Mutations in a nanobody directed at a helical surface of magnesium chelatase

The site on this eukaryotic magnesium chelatase posed a problem of mixed chemistry. Its largely helical surface combined aliphatic side chains with polar and acidic ones, so a binder had to cover nonpolar atoms without cutting charged groups off from water or another partner. The structures and binding effects described here were all computed, and none was measured.

Target sequence: MKAFEPGLLAKANRGILYVDEVNLLDDHLVDILLDSAASGWNTVEREGVSIKHPARFVLVGSGNPEEGELRPQLLDRFGMHAEIKTVCDASTRFKVVEERLKFDRNPEKFLDKEYDNLEHIRSTIKKAQYLLPKVKLSYEFRLLISQVCSELNIEGLRGDIVVNRAAKAHAALNDNTVVGASDIMSIIVLCLRHRLRKDPLGSAVTSQDKILALFAEKFNDYITL

Starting nanobody: QVQLVESGGGLVQAGGSLRLSCGASGTILAFAYMGWYRQASGKQRELVASISVLGRTKYADSVKGRFTISRDNAKNTVYLQMNSLKPEDTAVYYCKAERYTTSGRYDYWGQGTQVTVSS

The predicted pose of the binder on its target:
């Protein structure tokens, strides 16, 4: 039996795999990444032998939409989507520059400060991971989530499932065992914005505004006074 | 920045009718709710009627059966048809829109339009 060397996906097991410019990858490669992330296994064929290995990771992709878009079917397989904008506010730009200058002046002191912040974040995540299996999402809220997805004409149930899971994770991060409407409101745009069908007639309404308006309508009794 | 402009107010005799319009500077599909509030002299502002993005309406008990709220998404306008007007309907009428973000709710108000019902 020939020895098998772990691939990149085997090295990412139990971690995060970040892919820069994922929209420029061949669709076949994106399929492999998404299949491995979903199943927790990767199949590698080398020298006529097919081997499975563990590949439990979180896939994070980034890209510039002006340089190409993933096919809708591939994009839909990502759980969440965010639009990242550059910092344009002068006050915020100044603060970022000030922090960089502090780092350049005394890297050791800066790293010591950031260590404490990172340990706080790690502790919060560990607590949330412990709590997550205990978090409950009511039948009524699950129904309301599906009503929002239905009104948005989202095909399939991946959107519903992702909102369900993200809402529980958000509640766990806030040390809560019951999902509230505010948890869903915080994450629903990230979960659904890339799943909307394009409007062939154009629209003045952003994806975010459309999603949040329907969310507010369905959850009215739980988010208004 | 969204702007709301009311029109259609004025003086009318009891039993008469008025139609208020609230034009938005942008699409009204971005608002979960739009509605009409009124404030009589020396009183608190109160809800008159509201309409959701899905078309669900709500009315104050004092105006049910006399007032009808409607929306025209193509014109970005919300209407309040006021029939069988009474002197107690005299107030400044305000258009309100509610927009939701991931961090909270933002309220937008028009400048108001005076409705005066003479006996």

Numbering is sequential along each chain and follows no antibody scheme. All mutations were in the binder, and all residues numbered above 150 belong to the target. At the start, Ala32 in CDR1 lay against target Ala213, and Leu54 in CDR2 against Leu214. In CDR3, Tyr100 met Ala216 and Ile223, while Thr102 met Ser186 and Val189. Each variant was made from, and compared with, the best design so far, called the parent.

Variant 1. Arg99His + Thr102Val came out far behind in the prediction. In the parent, Arg99 had no stable partner and Thr102 rested on target Ser186 and Val189. The mutations removed a charge and a hydroxyl from CDR3, but the variant could not be placed reliably on the target, leaving the cause unresolved.

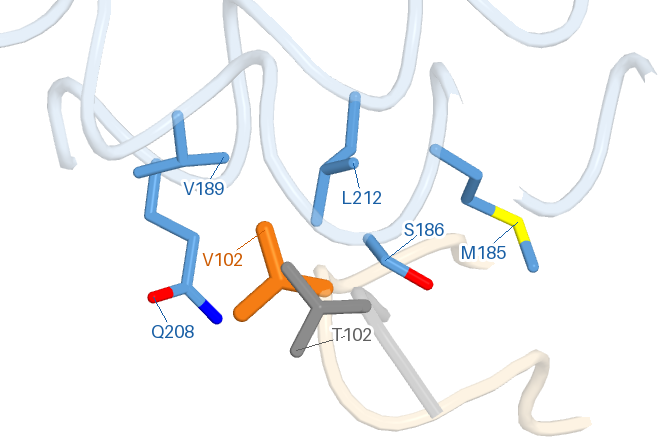
Thr102Val overlaid on the parent's pose near target Ser186 and Val189, with the old side chain gray, the new one orange and target residues blue. Only one of the repeated predictions is pictured each time, with dashes for its possible hydrogen bonds; the text goes by what most predictions agree on, which may be fewer bonds.

Variant 2. Val53Thr + Tyr100Asp + Thr102His gave a large predicted loss, with no dependable binding geometry. Val53 had only grazed target Ala213, whereas Tyr100 had covered Ala216 and Ile223. A carboxylate plausibly suited that nonpolar patch poorly, although its effect was not isolated.

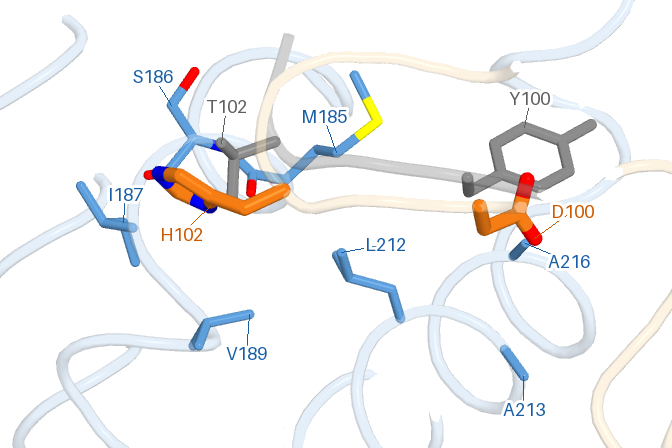
Tyr100Asp + Thr102His overlaid on the parent's pose, with target Ser186, Val189 and Ala216.

Variant 3. Leu29Phe + Tyr33Phe + Val53Met ranked far lower. The original side chains had made only glancing contacts: Leu29 with target Val205, Tyr33 with Ala216 and Glu217, and Val53 with Ala213. Added bulk at 29 or 53 may have fitted badly, but the variant's placement was too uncertain to tell.

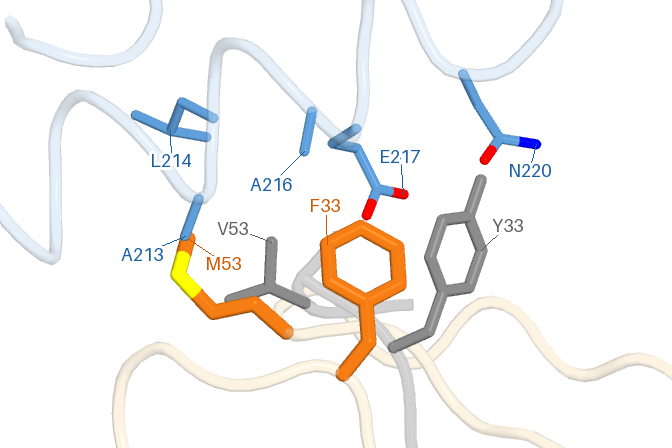
Tyr33Phe + Val53Met beside target Ala213, Ala216 and Glu217.

Variant 4. Tyr33Phe + Thr102Tyr was predicted to bind better and became the parent. Phe33, lacking the hydroxyl, settled against target Ala216, Glu217 and Asn220. The longer Tyr102 kept Ser186 and Val189 and reached Gln208. Elsewhere, Ser52 gained contact with target Glu217, Leu54 with Glu151, and Tyr100 with Leu225. Broader packing probably explained the gain, though neither mutation could be credited alone.

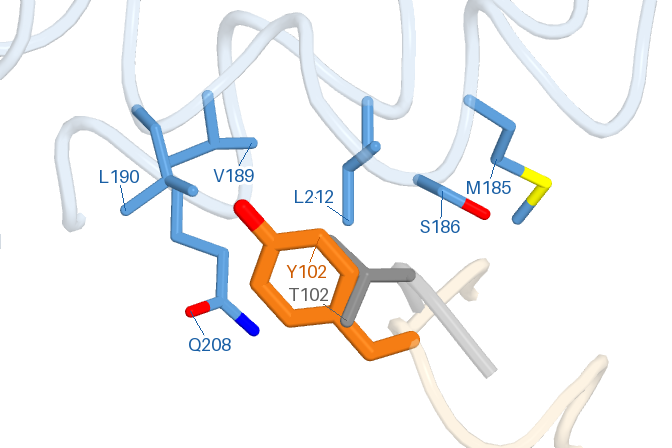
Thr102Tyr among target Ser186, Val189 and Gln208.

Variant 5. For Val53Lys + Tyr100Trp + Tyr102Phe, the predicted effect was strongly negative. In the parent, Val53 sat against target Ala213 and Glu217, and Tyr100 against Met185, Ala216, Ile223 and Leu225. A long charged chain or a larger ring may have disrupted these fits, and position 102 also lost its hydroxyl. No trustworthy complex emerged to separate these possibilities.

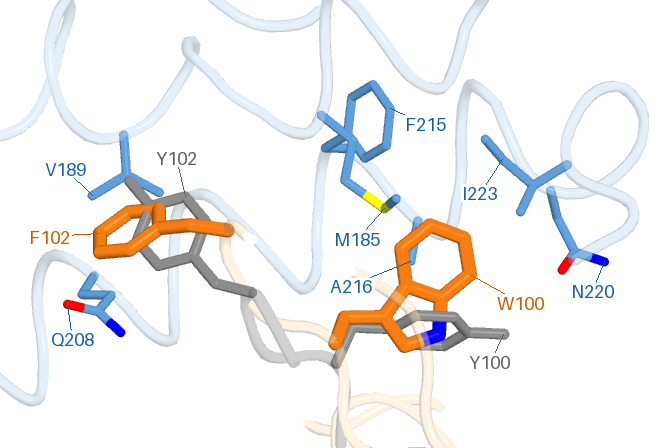
Tyr100Trp + Tyr102Phe with target Met185, Val189, Ala216 and Ile223.

Variant 6. Leu29Glu + Val53Ile was predicted to bind much worse. Glu29 lost leucine's contact with target Val205, and Ile53 met Val205 and Asp209 instead of Ala213 and Glu217, suggesting that the binder had shifted. Binder Thr27, Ala30 and Phe33 also lost contacts. New ones, including a salt bridge from Arg56 to target Glu151, did not compensate.

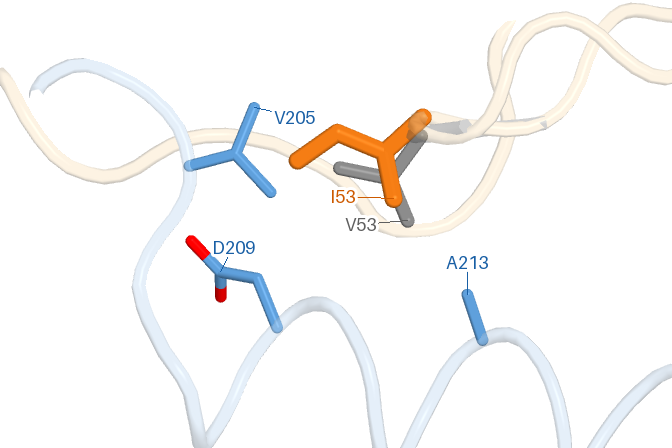
Val53Ile near target Val205, Asp209 and Ala213, with the parent overlaid on the new pose.

Variant 7. Ser52Arg + Tyr102Asn ranked lower. Arg52 exchanged serine's hydrogen bond to target Glu217 for one to Asn220, which binder Phe33 no longer contacted. Asn102 only skimmed the area around Val189 and Gln208 that tyrosine had covered. Reduced aromatic packing may have been the cost.

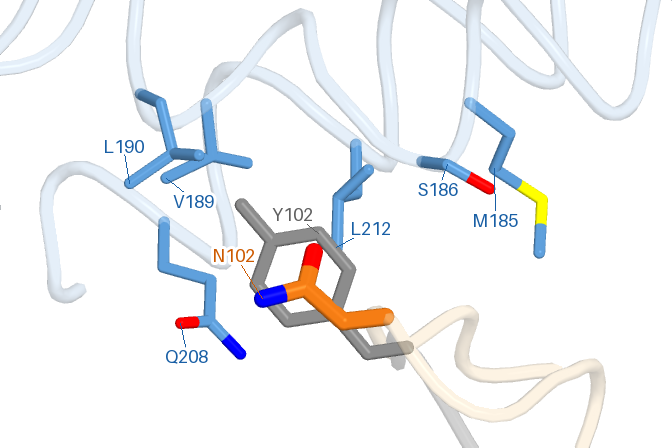
Tyr102Asn facing target Met185, Val189, Gln208 and Leu212.

Variant 8. Ser52Gly + Tyr102Gly came out ahead in the prediction and was carried forward. Gly52 gave up the hydrogen bond to target Glu217, Gly102 scarcely reached the surface, and Tyr100 lost Met185 and Leu225. The one new bond was a backbone hydrogen bond between binder Arg56 and Glu217. These contacts did not readily explain the gain, although glycine may have let the loops adopt more favorable conformations.

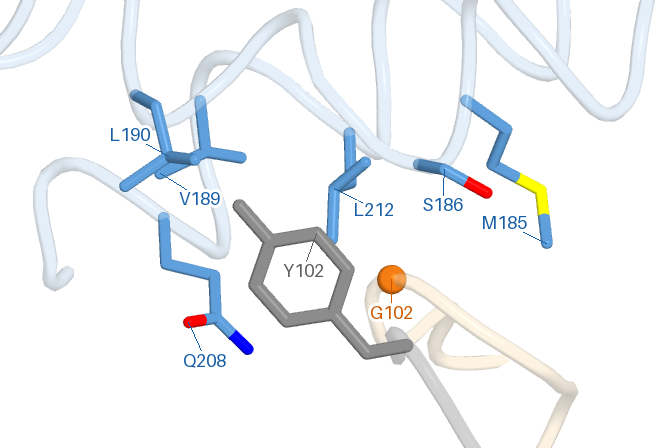
Tyr102Gly beside target Met185, Ser186 and Leu212.

Variant 9. Leu54Ser + Tyr100Val + Gly102Tyr produced a predicted gain and became the parent. Ser54 gave up leucine's packing against target Glu151, Leu214, Glu217 and Lys218, but kept the backbone hydrogen bond to Glu217 and added one from its side chain. A hydroxyl plausibly suited these mostly charged neighbors. Val100 lay against Met185 and Ala216, while Tyr102 hydrogen-bonded to the Met185 backbone and covered Met185, Val189, Gln208 and Leu212. The smaller residue at 100 may have let this tyrosine sit differently than before. Elsewhere, contact with target Ala216 passed from Phe33 to Ala32, and Val53 and Arg56 lost their backbone bonds to Glu217.

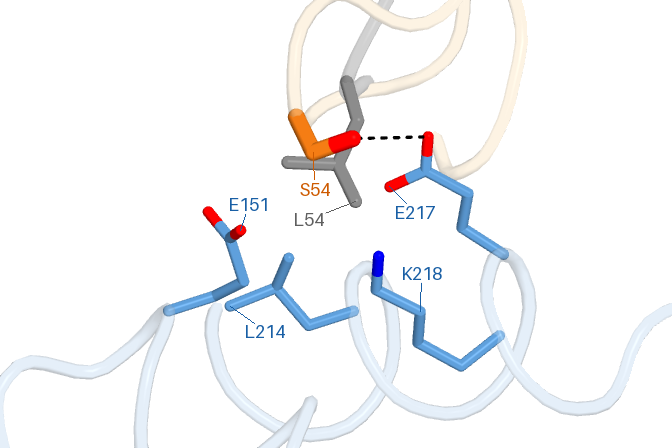
Leu54Ser among target Glu151, Leu214, Glu217 and Lys218.

Variant 10. Leu29Lys + Phe33Glu + Val100Ala ranked far below the parent. Lys29 only brushed target Val205, Glu33 lost the ring's contacts with Glu217 and Asn220, and Ala100 no longer reached Met185. Lost packing, perhaps with repulsion between Glu33 and Glu217, apparently outweighed additions such as a hydrogen bond from binder Arg105 to Asn220.

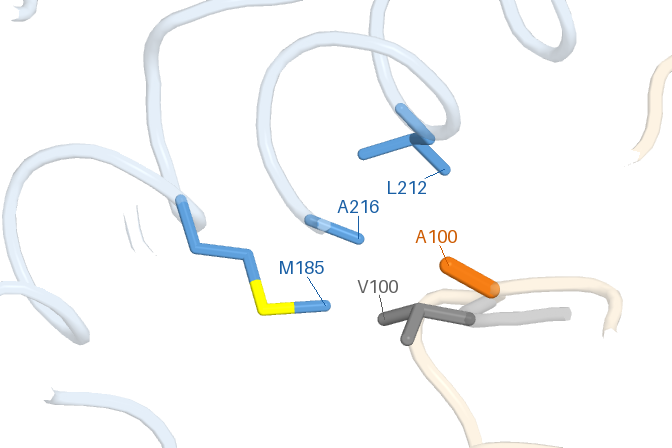
Val100Ala near target Met185, Leu212 and Ala216.

Variant 11. A large predicted loss followed from Phe33Val + Val53Leu. Val33 had no stable contact where the ring had met target Glu217 and Asn220. Leu53 kept Leu214 and gained a backbone hydrogen bond to Glu217, but lost valine's packing against Ala213 and Glu217. Binder Leu29 also left Val205. Both replacements were nonpolar, suggesting that shape mattered as well as hydrophobicity.

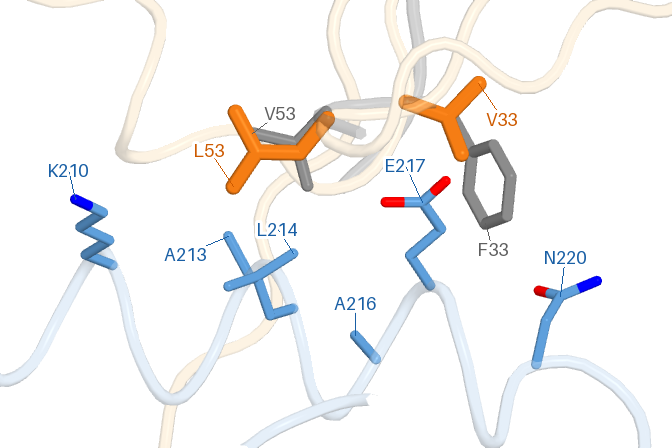
Phe33Val + Val53Leu with target Ala213, Leu214, Glu217 and Asn220.

Variant 12. Phe33Ser + Ser54His + Arg105Ile fell far behind in the prediction, and its position on the target was uncertain. The mutations removed the ring lying on target Glu217 and Asn220, the hydroxyl bonded to Glu217, and the arginine resting on Leu225. Any of these could have contributed.

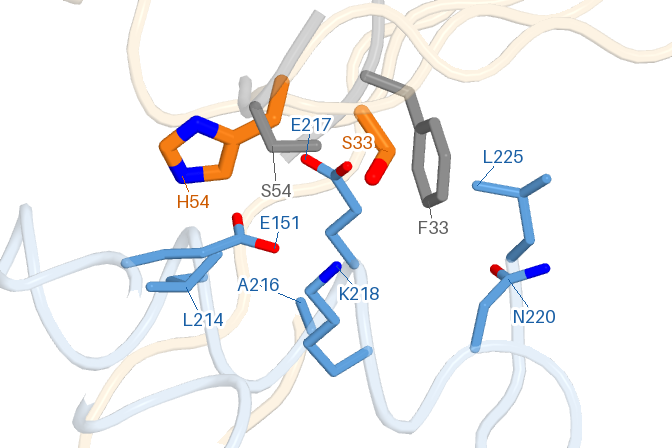
Phe33Ser + Ser54His near target Leu214, Glu217 and Asn220.

Variant 13. Ser54Asn + Arg56Ile + Arg99Gly was predicted to bind much worse and gave no well-defined complex. Arg56 had been marginal to the parent's interface, but Ser54 bonded to target Glu217, and Arg99 by now formed a salt bridge with Asp209. Disrupting these polar pairings was a plausible cause.

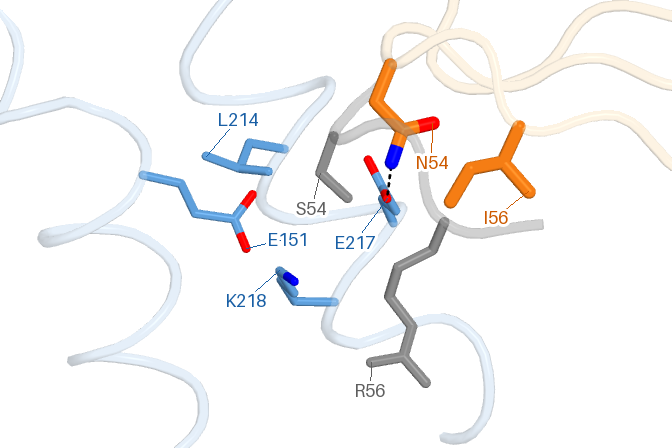
Ser54Asn + Arg56Ile beside target Glu151, Glu217 and Lys218.

Variant 14. The predicted effect of Leu29Ala + Phe33Leu was negative. Ala29 made only faint contact with target Val205, and Leu33 failed to keep the ring's contacts with Glu217 and Asn220. Ala32 lost Ala216 and Val100 lost Met185, although Val53 regained a backbone bond to Glu217. The smaller side chains seemed to lack the necessary reach.

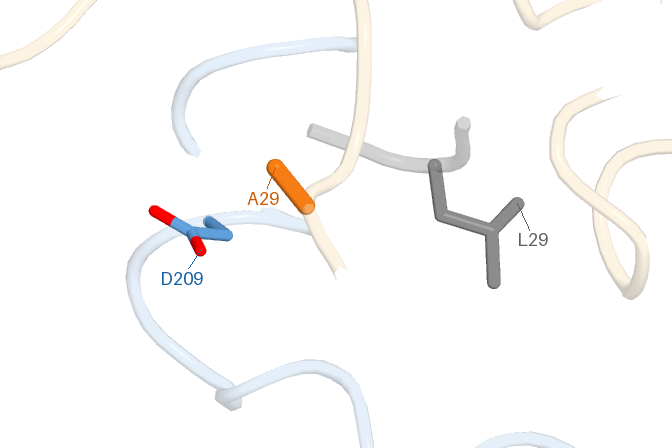
Leu29Ala near target Asp209, with the parent overlaid on the new pose.

Variant 15. Val100Asp + Arg105Tyr ranked far lower and could not be positioned with confidence. Val100 had covered target Met185 and Ala216, and Arg105 had lain against Leu225. As in variant 2, aspartate may have been costly beside a nonpolar patch, but again it was not tested alone.

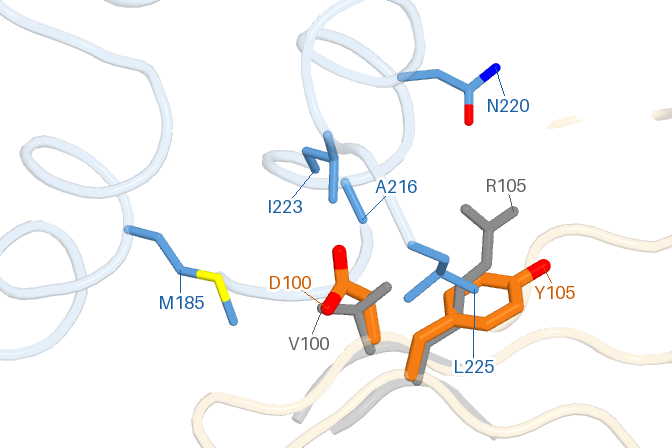
Val100Asp + Arg105Tyr overlaid on the parent's pose, with target Met185, Ala216 and Leu225.

The best design overall was variant 9, which differed from the start by Tyr33Phe + Ser52Gly + Leu54Ser + Tyr100Val + Thr102Tyr. It ranked far higher than the starting nanobody, and its interface was predicted with confidence.

Final nanobody: QVQLVESGGGLVQAGGSLRLSCGASGTILAFAFMGWYRQASGKQRELVASIGVSGRTKYADSVKGRFTISRDNAKNTVYLQMNSLKPEDTAVYYCKAERVTYSGRYDYWGQGTQVTVSS

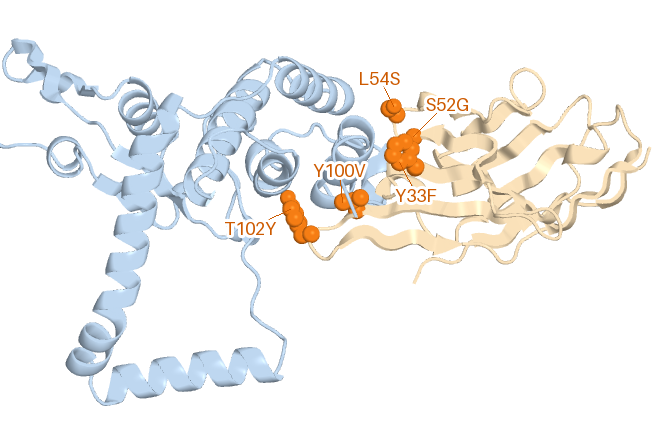
The final complex, with the target pale blue, the binder pale orange and the side chains that differ from the start as orange spheres.

The predictions favored a binder that combined well-fitted nonpolar side chains with polar partners for the target's acids. In CDR1, this meant leucine at 29 on target Val205, alanine at 32 on Ala213 and Ala216, and a phenyl ring at 33 across Glu217 and Asn220. In CDR2, it meant glycine at 52, a compact valine at 53 on Ala213 and Leu214, and a small hydrogen-bond donor at 54 for Glu217. In CDR3, it meant arginine at 99 for Asp209, valine at 100 on Met185 and Ala216, and tyrosine at 102 bonded to the Met185 backbone, although glycine at 102 also appeared in an improved variant.

The predictions disfavored variants with aspartate at 100, a charge at 29, a nonaromatic residue at 33 or any tested replacement for Val53. Because every variant carried several mutations, these preferences were inferred from combinations, and none was established for a single position.